# Designing a nanobody against a DUF551 domain-containing protein

The target was a DUF551 domain-containing protein from Gammaproteobacteria.

Target sequence: MTTPETIQDIEIYAKNLKLADIRSWLESCFTSVETAQSGKVVHDLILDGNIPLMIVENAVGKAWTSIWFKSPHTPWSDDRECARSLQSFAGCRVRANAAPWSDGEDMDEWWQVTESGEESTVSWPNAG

Starting nanobody, numbered sequentially along the chain: EVQLVESGGGLVQAGGSLRLSCVASGITSSLDLMAWYRQPPGNERDWVATIFGLMPFFADSVKGRFTVSRDNAKNTLYLQMNSLEPEDTATYYCWDPRRKIWGQGTLVTVSS

Here is the predicted structure of the unmutated complex.
Amino acid sequence: MTTPETIQDIEIYAKNLKLADIRSWLESCFTSVETAQSGKVVHDLILDGNIPLMIVENAVGKAWTSIWFKSPHTPWSDDRECARSLQSFAGCRVRANAAPWSDGEDMDEWWQVTESGEESTVSWPNAG
Amino acid sequence: EVQLVESGGGLVQAGGSLRLSCVASGITSSLDLMAWYRQPPGNERDWVATIFGLMPFFADSVKGRFTVSRDNAKNTLYLQMNSLEPEDTATYYCWDPRRKIWGQGTLVTVSS
Repeated sequence: MTTPETIQDIEIYAKNLKLADIRSWLESCFTSVETAQSGKVVHDLILDGNIPLMIVENAVGKAWTSIWFKSPHTPWSDDRECARSLQSFAGCRVRANAAPWSDGEDMDEWWQVTESGEESTVSWPNAG
Repeated sequence: EVQLVESGGGLVQAGGSLRLSCVASGITSSLDLMAWYRQPPGNERDWVATIFGLMPFFADSVKGRFTVSRDNAKNTLYLQMNSLEPEDTATYYCWDPRRKIWGQGTLVTVSS
């Protein structure tokens, strides 16, 4: 029996990126970007009328902003493609989970694209 | 108005396990961003874990021993604590960052 949890949302983490830059990037990728609810550090948006997005500033170690697209209906096929799009737009460091099927042993292993666009696997010990 | 109520604390021997629950009442949306903190006696609250979307994050001191999960149907966040050490003794709180609310706390005492 196939379960819904195999349908992939996209979650990426961007280093030292301001909300205004994230919004500009989203406007380059989607037709509409609407704020549903916004606090000081947690921001809920709706993209193209039907894609919920949650942004949490300072989500990990004060330098990292988490960006969670709560829908599979984004322009990207996986987290890494999404991360590359943001890095290309903003020149920021972006991380995504290295193995979306991993569920225990190597959850601190992440994929990363650097500010200069270099891709690698890194250890993020707090993750997982 | 949303309220968070922790439960499951108690006295446990070192090496033991406890499962804490945080039940959200009055909530109108899912528990898609929640955290656990703890306050050891005489100290400030320390971050323990956060669950963000599908990804949990943990403090170094608990990684590998604690896990976090949620049951949105029951509006409940869980903290499973294994291989407990006396240094884990603290009042444990759940925290809703979006709404900026704390629970009342549940005391965990780990004796050797």

Every structure and outcome here came from computational prediction, not from an experiment.

## Design 1: G53->A/P56->G

With G53->A/P56->G, the modelled complex seemed more loosely bound. In the parent's CDR2 loop, G53 grazed target E11 and W68, while P56 rested against target M107 and G128 and shared a backbone hydrogen bond with G128. The variant could not be placed reliably on the target, and neither change could be blamed individually. Both were dropped.

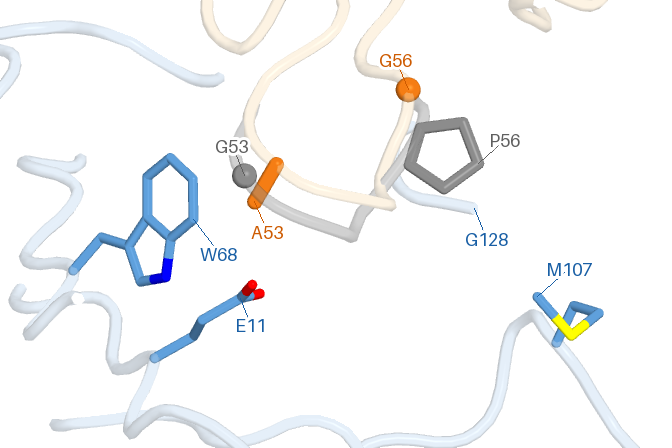
G53->A/P56->G near target E11, W68, M107 and G128, with old side chains gray, new ones orange and target residues blue. The close-ups each come from a single predicted structure, whose polar contacts are dashed; the description keeps to bonds found in a majority of the models.

## Design 2: P97->F

Set against the parent, the P97->F variant was predicted to bind more weakly. P97, in CDR3, had no consistent contact with the target, and the phenylalanine version gave no dependable binding arrangement, so the contacts did not explain the loss. The starting sequence remained the parent.

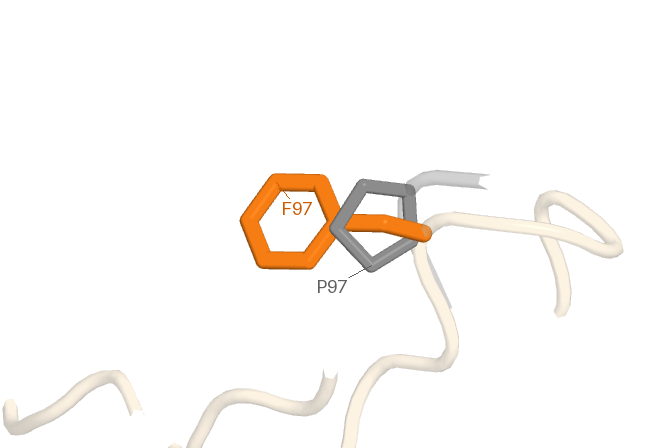
P97->F, with no target residue near enough to be drawn.

## Design 3: F52->I

The prediction for F52->I was an improvement. In CDR2, phenylalanine had leaned on target V56, whereas isoleucine settled against target A59 and S66. The smaller, branched side chain may have fitted this surface better, even though binder L54 lost its backbone hydrogen bond to target E11. The change was kept.

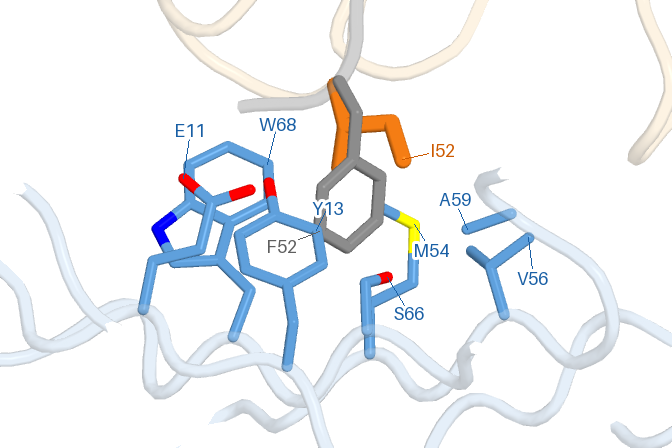
F52->I among target residues including V56, A59 and S66.

## Design 4: R98->T

Predicted affinity for the target fell after R98->T. The CDR3 arginine had formed a salt bridge with target D44, despite lying near the positively charged target K70. Threonine only brushed target V42. Losing the charge pair probably cost more than any relief from repulsion, and R98 stayed.

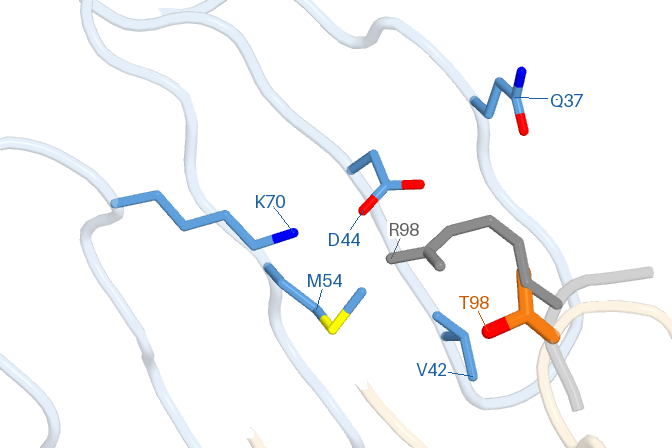
R98->T beside target V42, D44 and K70.

## Design 5: G53->R

In the G53->R variant, predicted recognition of the target improved over the parent. Glycine had made only glancing contact with target W68. Arginine reached from CDR2 to lie against target D9, E11 and W68, forming salt bridges with both acids, and binder M55 gained contact with target M107. A long, positive side chain apparently suited this acidic patch, and it was carried forward.

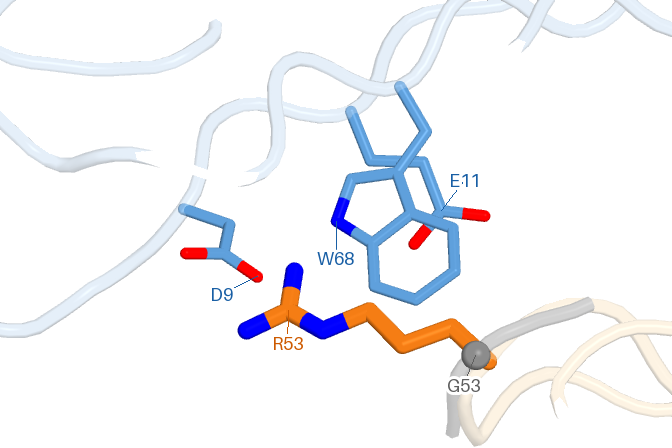
G53->R with target D9, E11 and W68.

## Design 6: L33->G

With L33->G, the predicted complex seemed far more loosely bound. This CDR1 leucine had nestled against target V42, M54 and V56, and without it the binder had no reliable placement. Glycine likely left that hydrophobic patch uncovered and may also have loosened the loop. Leucine was retained.

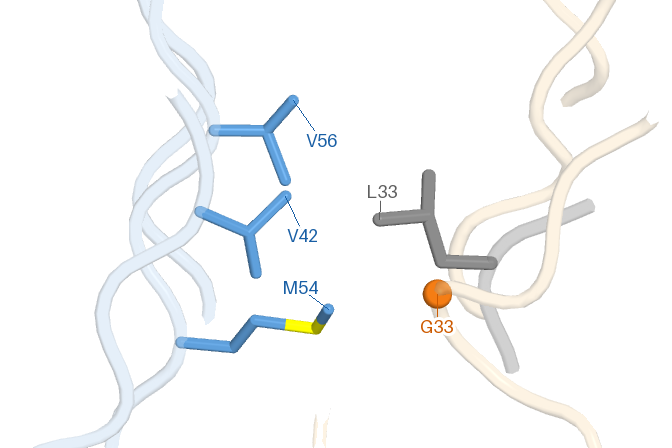
L33->G with target V42, M54 and V56.

## Design 7: T28->N/K100->Q

Compared with the parent, the T28->N/K100->Q variant was expected to bind tighter. Neither position 28 in CDR1 nor position 100 in CDR3 touched the target consistently, before or after. The contacts therefore offered no explanation, and both changes entered the parent with their separate contributions unknown.

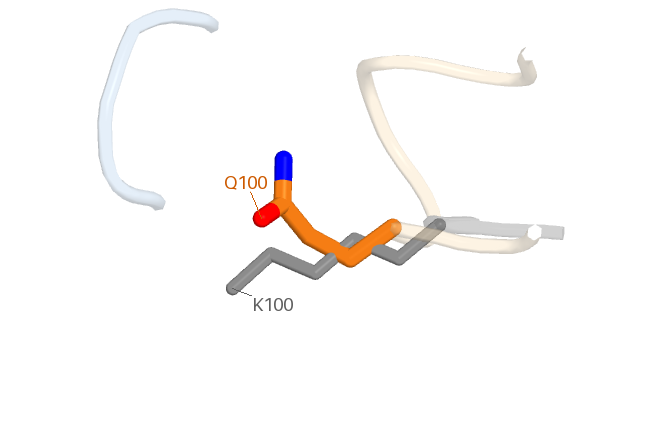
K100->Q, with no target residue within drawing range.

## Design 8: R98->Y

R98->Y amounted to a predicted setback. Tyrosine lay against target Q37, V42 and D44 and hydrogen bonded to Q37 and D44. However, arginine's salt bridge to D44 disappeared, as did the one between binder D32 and target K70. Neutral hydrogen bonds seemed a poor substitute for charge pairing here, so the parent stood.

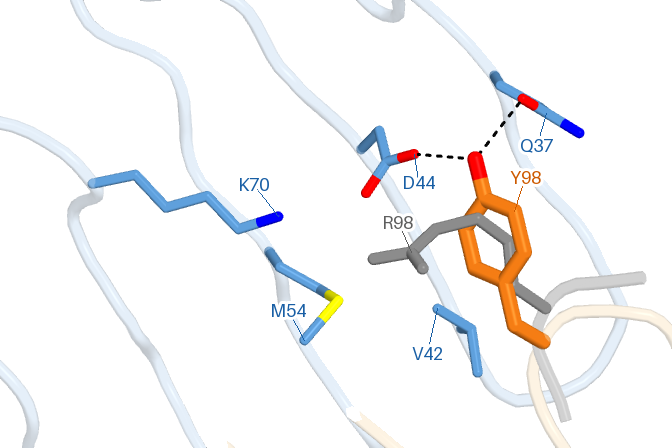
R98->Y near target Q37, V42, D44 and K70.

## Design 9: M55->T/F58->Y

Computed affinity after M55->T/F58->Y was essentially unchanged. In CDR2, threonine kept methionine's contact with target W110 but lost target M107. Tyrosine preserved phenylalanine's contact with target G128 and its hydrogen bonds to target N126, plausibly because those bonds used the binder's backbone. Neither change was adopted.

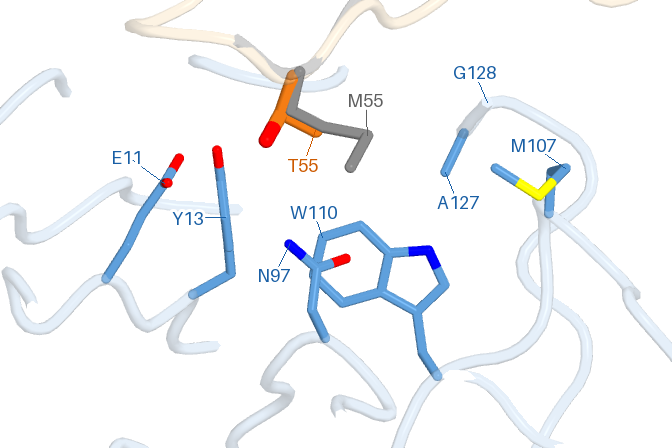
M55->T among target residues including M107 and W110.

## Design 10: P97->F/Q100->D

In the P97->F/Q100->D variant, modelled recognition was better than in the parent. Proline had only skimmed target V42, but phenylalanine pressed against target V41, V56 and A59. Aspartate formed a salt bridge with target K40, where glutamine had had no steady partner.

Elsewhere, binder framework residue W47 met target V60 and G61, and binder T50 hydrogen bonded to the backbone of target A59. In exchange, binder D32 lost its contacts with target W68 and K70, and binder R53 its bridge to target D9. Since P97->F alone had hurt in design 2, its value may have depended on D100 or on the intervening changes. The pair was kept.

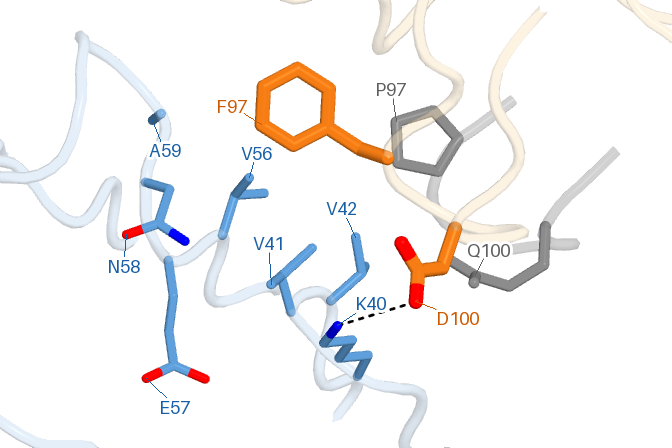
P97->F/Q100->D near target K40, V41, V56 and A59.

## Design 11: M55->H/P56->L

With M55->H/P56->L, the modelled complex seemed more tightly bound. Histidine maintained methionine's contact with target W110 and added hydrogen bonds to target E11 and N126. Leucine gave up proline's contact with target G128 and just grazed target P125, N126 and A127. Binder I52 moved from target A59 to V56, and binder R53 settled against target E11.

The new hydrogen bonds were a plausible source of the gain, although neither change was tested alone. Both were carried forward.

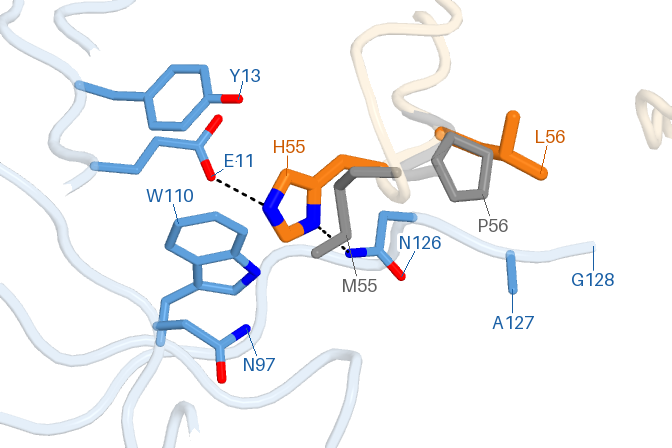
M55->H/P56->L near target E11, W110, N126 and G128.

## Design 12: F97->Q/R98->Y

Against the parent, the F97->Q/R98->Y variant was predicted to bind much more weakly. Glutamine made only faint contacts where phenylalanine had covered target V41, V56 and A59. Tyrosine touched target V42 and M54 but replaced the salt bridge to target D44 with a hydrogen bond. Binder D100 also lost its bridge to target K40. CDR3 probably suffered from losing packing and charge pairing together, and the pair was discarded.

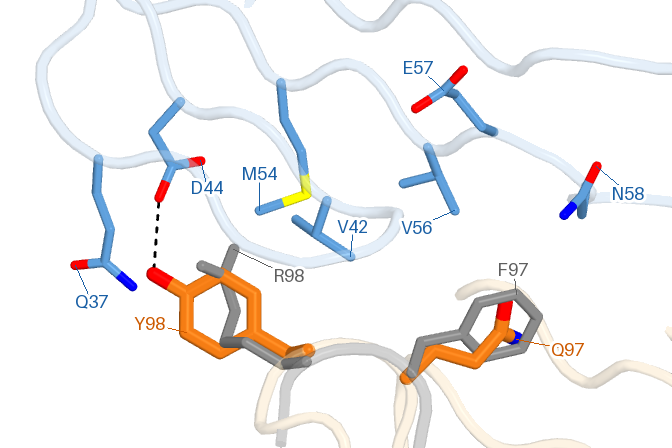
F97->Q/R98->Y near target V42, D44, M54 and V56.

## Design 13: T50->M/H55->Y

The computed result for T50->M/H55->Y was a large setback. Methionine still touched target A59 but lacked threonine's hydrogen bond to its backbone. Tyrosine spread across target E11, Y13, N97, M107 and W110, without histidine's hydrogen bonds to target E11 and N126.

The binder shifted, gaining some contacts while its L33, R53 and F97 lost their packing against target V56, E11 and A59, respectively. Extra bulk may have disrupted a close polar fit in CDR2. Neither change was kept.

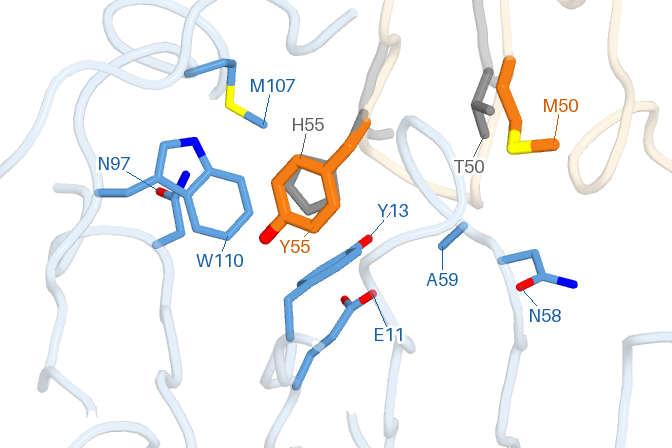
T50->M/H55->Y near target E11, Y13, A59 and W110.

## Design 14: F57->P

Expected affinity was reduced after F57->P. The CDR2 phenylalanine had sat among target Y13, V60, W110 and W124, whereas proline reached only V60. Binder R53 also lost its packing against target E11. Proline was probably too small for this largely aromatic site and may have constrained the backbone, so F57 stayed.

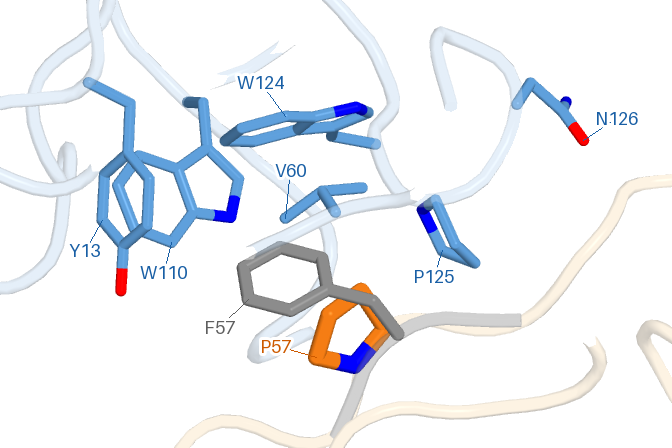
F57->P beside target Y13, V60, W110 and W124.

## Design 15: R98->G

In the R98->G variant, predicted recognition was far poorer than in the parent. Glycine lost the salt bridge to target D44 and scarcely reached target V42. Binder L33 and I52 also left target V56, with I52 moving to target A59, and binder R53 no longer rested against target E11. This suggested that arginine helped seat the wider interface, and it was retained.

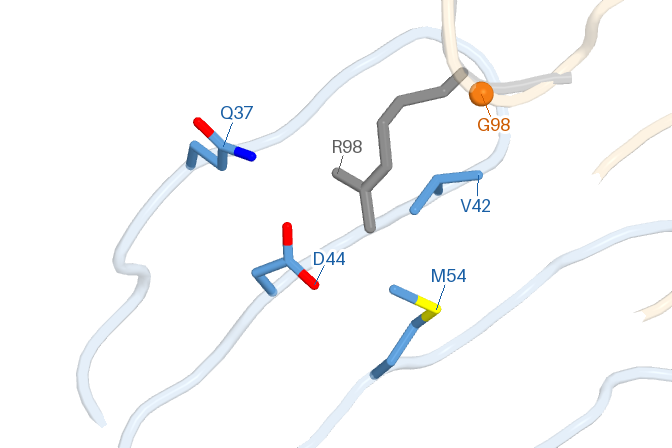
R98->G with target Q37, V42, D44 and M54.

## Design 16: F97->I/D100->N

With F97->I/D100->N, the computed complex seemed more loosely bound. Isoleucine only brushed target V41, V42 and V56, falling short of phenylalanine's packing. Asparagine stayed against target K40 but, being neutral, could not keep aspartate's salt bridge. Either loss could have mattered, and the parent was unchanged.

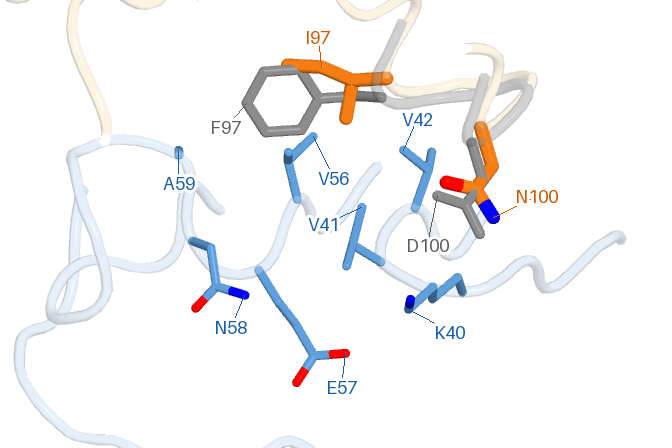
F97->I/D100->N near target K40, V41, V56 and A59.

## The final design

The best sequence was design 11, predicted to bind far better than the start. Its net changes were T28->N/F52->I/G53->R/M55->H/P56->L/P97->F/K100->D.

Final nanobody: EVQLVESGGGLVQAGGSLRLSCVASGINSSLDLMAWYRQPPGNERDWVATIIRLHLFFADSVKGRFTVSRDNAKNTLYLQMNSLEPEDTATYYCWDFRRDIWGQGTLVTVSS

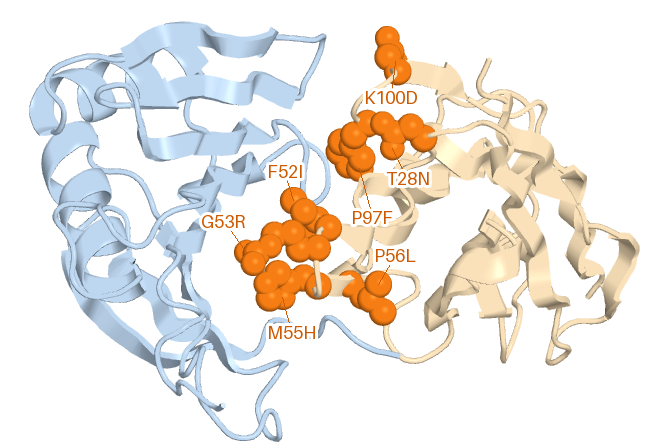
The whole final complex, with the target pale blue, the binder pale orange and side chains that differ from the start as orange spheres.

## What this target wants from a binder

The predictions favored hydrophobic side chains of suitable shape: binder L33 and I52 against target V56, F57 among target Y13, V60, W110 and W124, and F97 over target V41, V56 and A59. Phenylalanine at 97 was favored only in the company of D100.

They also favored complementary charges, with binder R53 facing target D9 and E11, R98 facing target D44, and D100 facing target K40. Single changes supported both arginines, while the evidence for D100 came from paired changes. Paired changes likewise pointed to compact hydrogen bonding residues, with binder T50 reaching the backbone of target A59 and binder H55 reaching target E11 and N126.

The predictions argued against stripping the side chain from binder position 33, putting proline at 57, or enlarging 50 and 55 together. Above all, they disfavored trading R98 for a neutral residue, since every replacement tried lowered predicted binding, even when it added new contacts.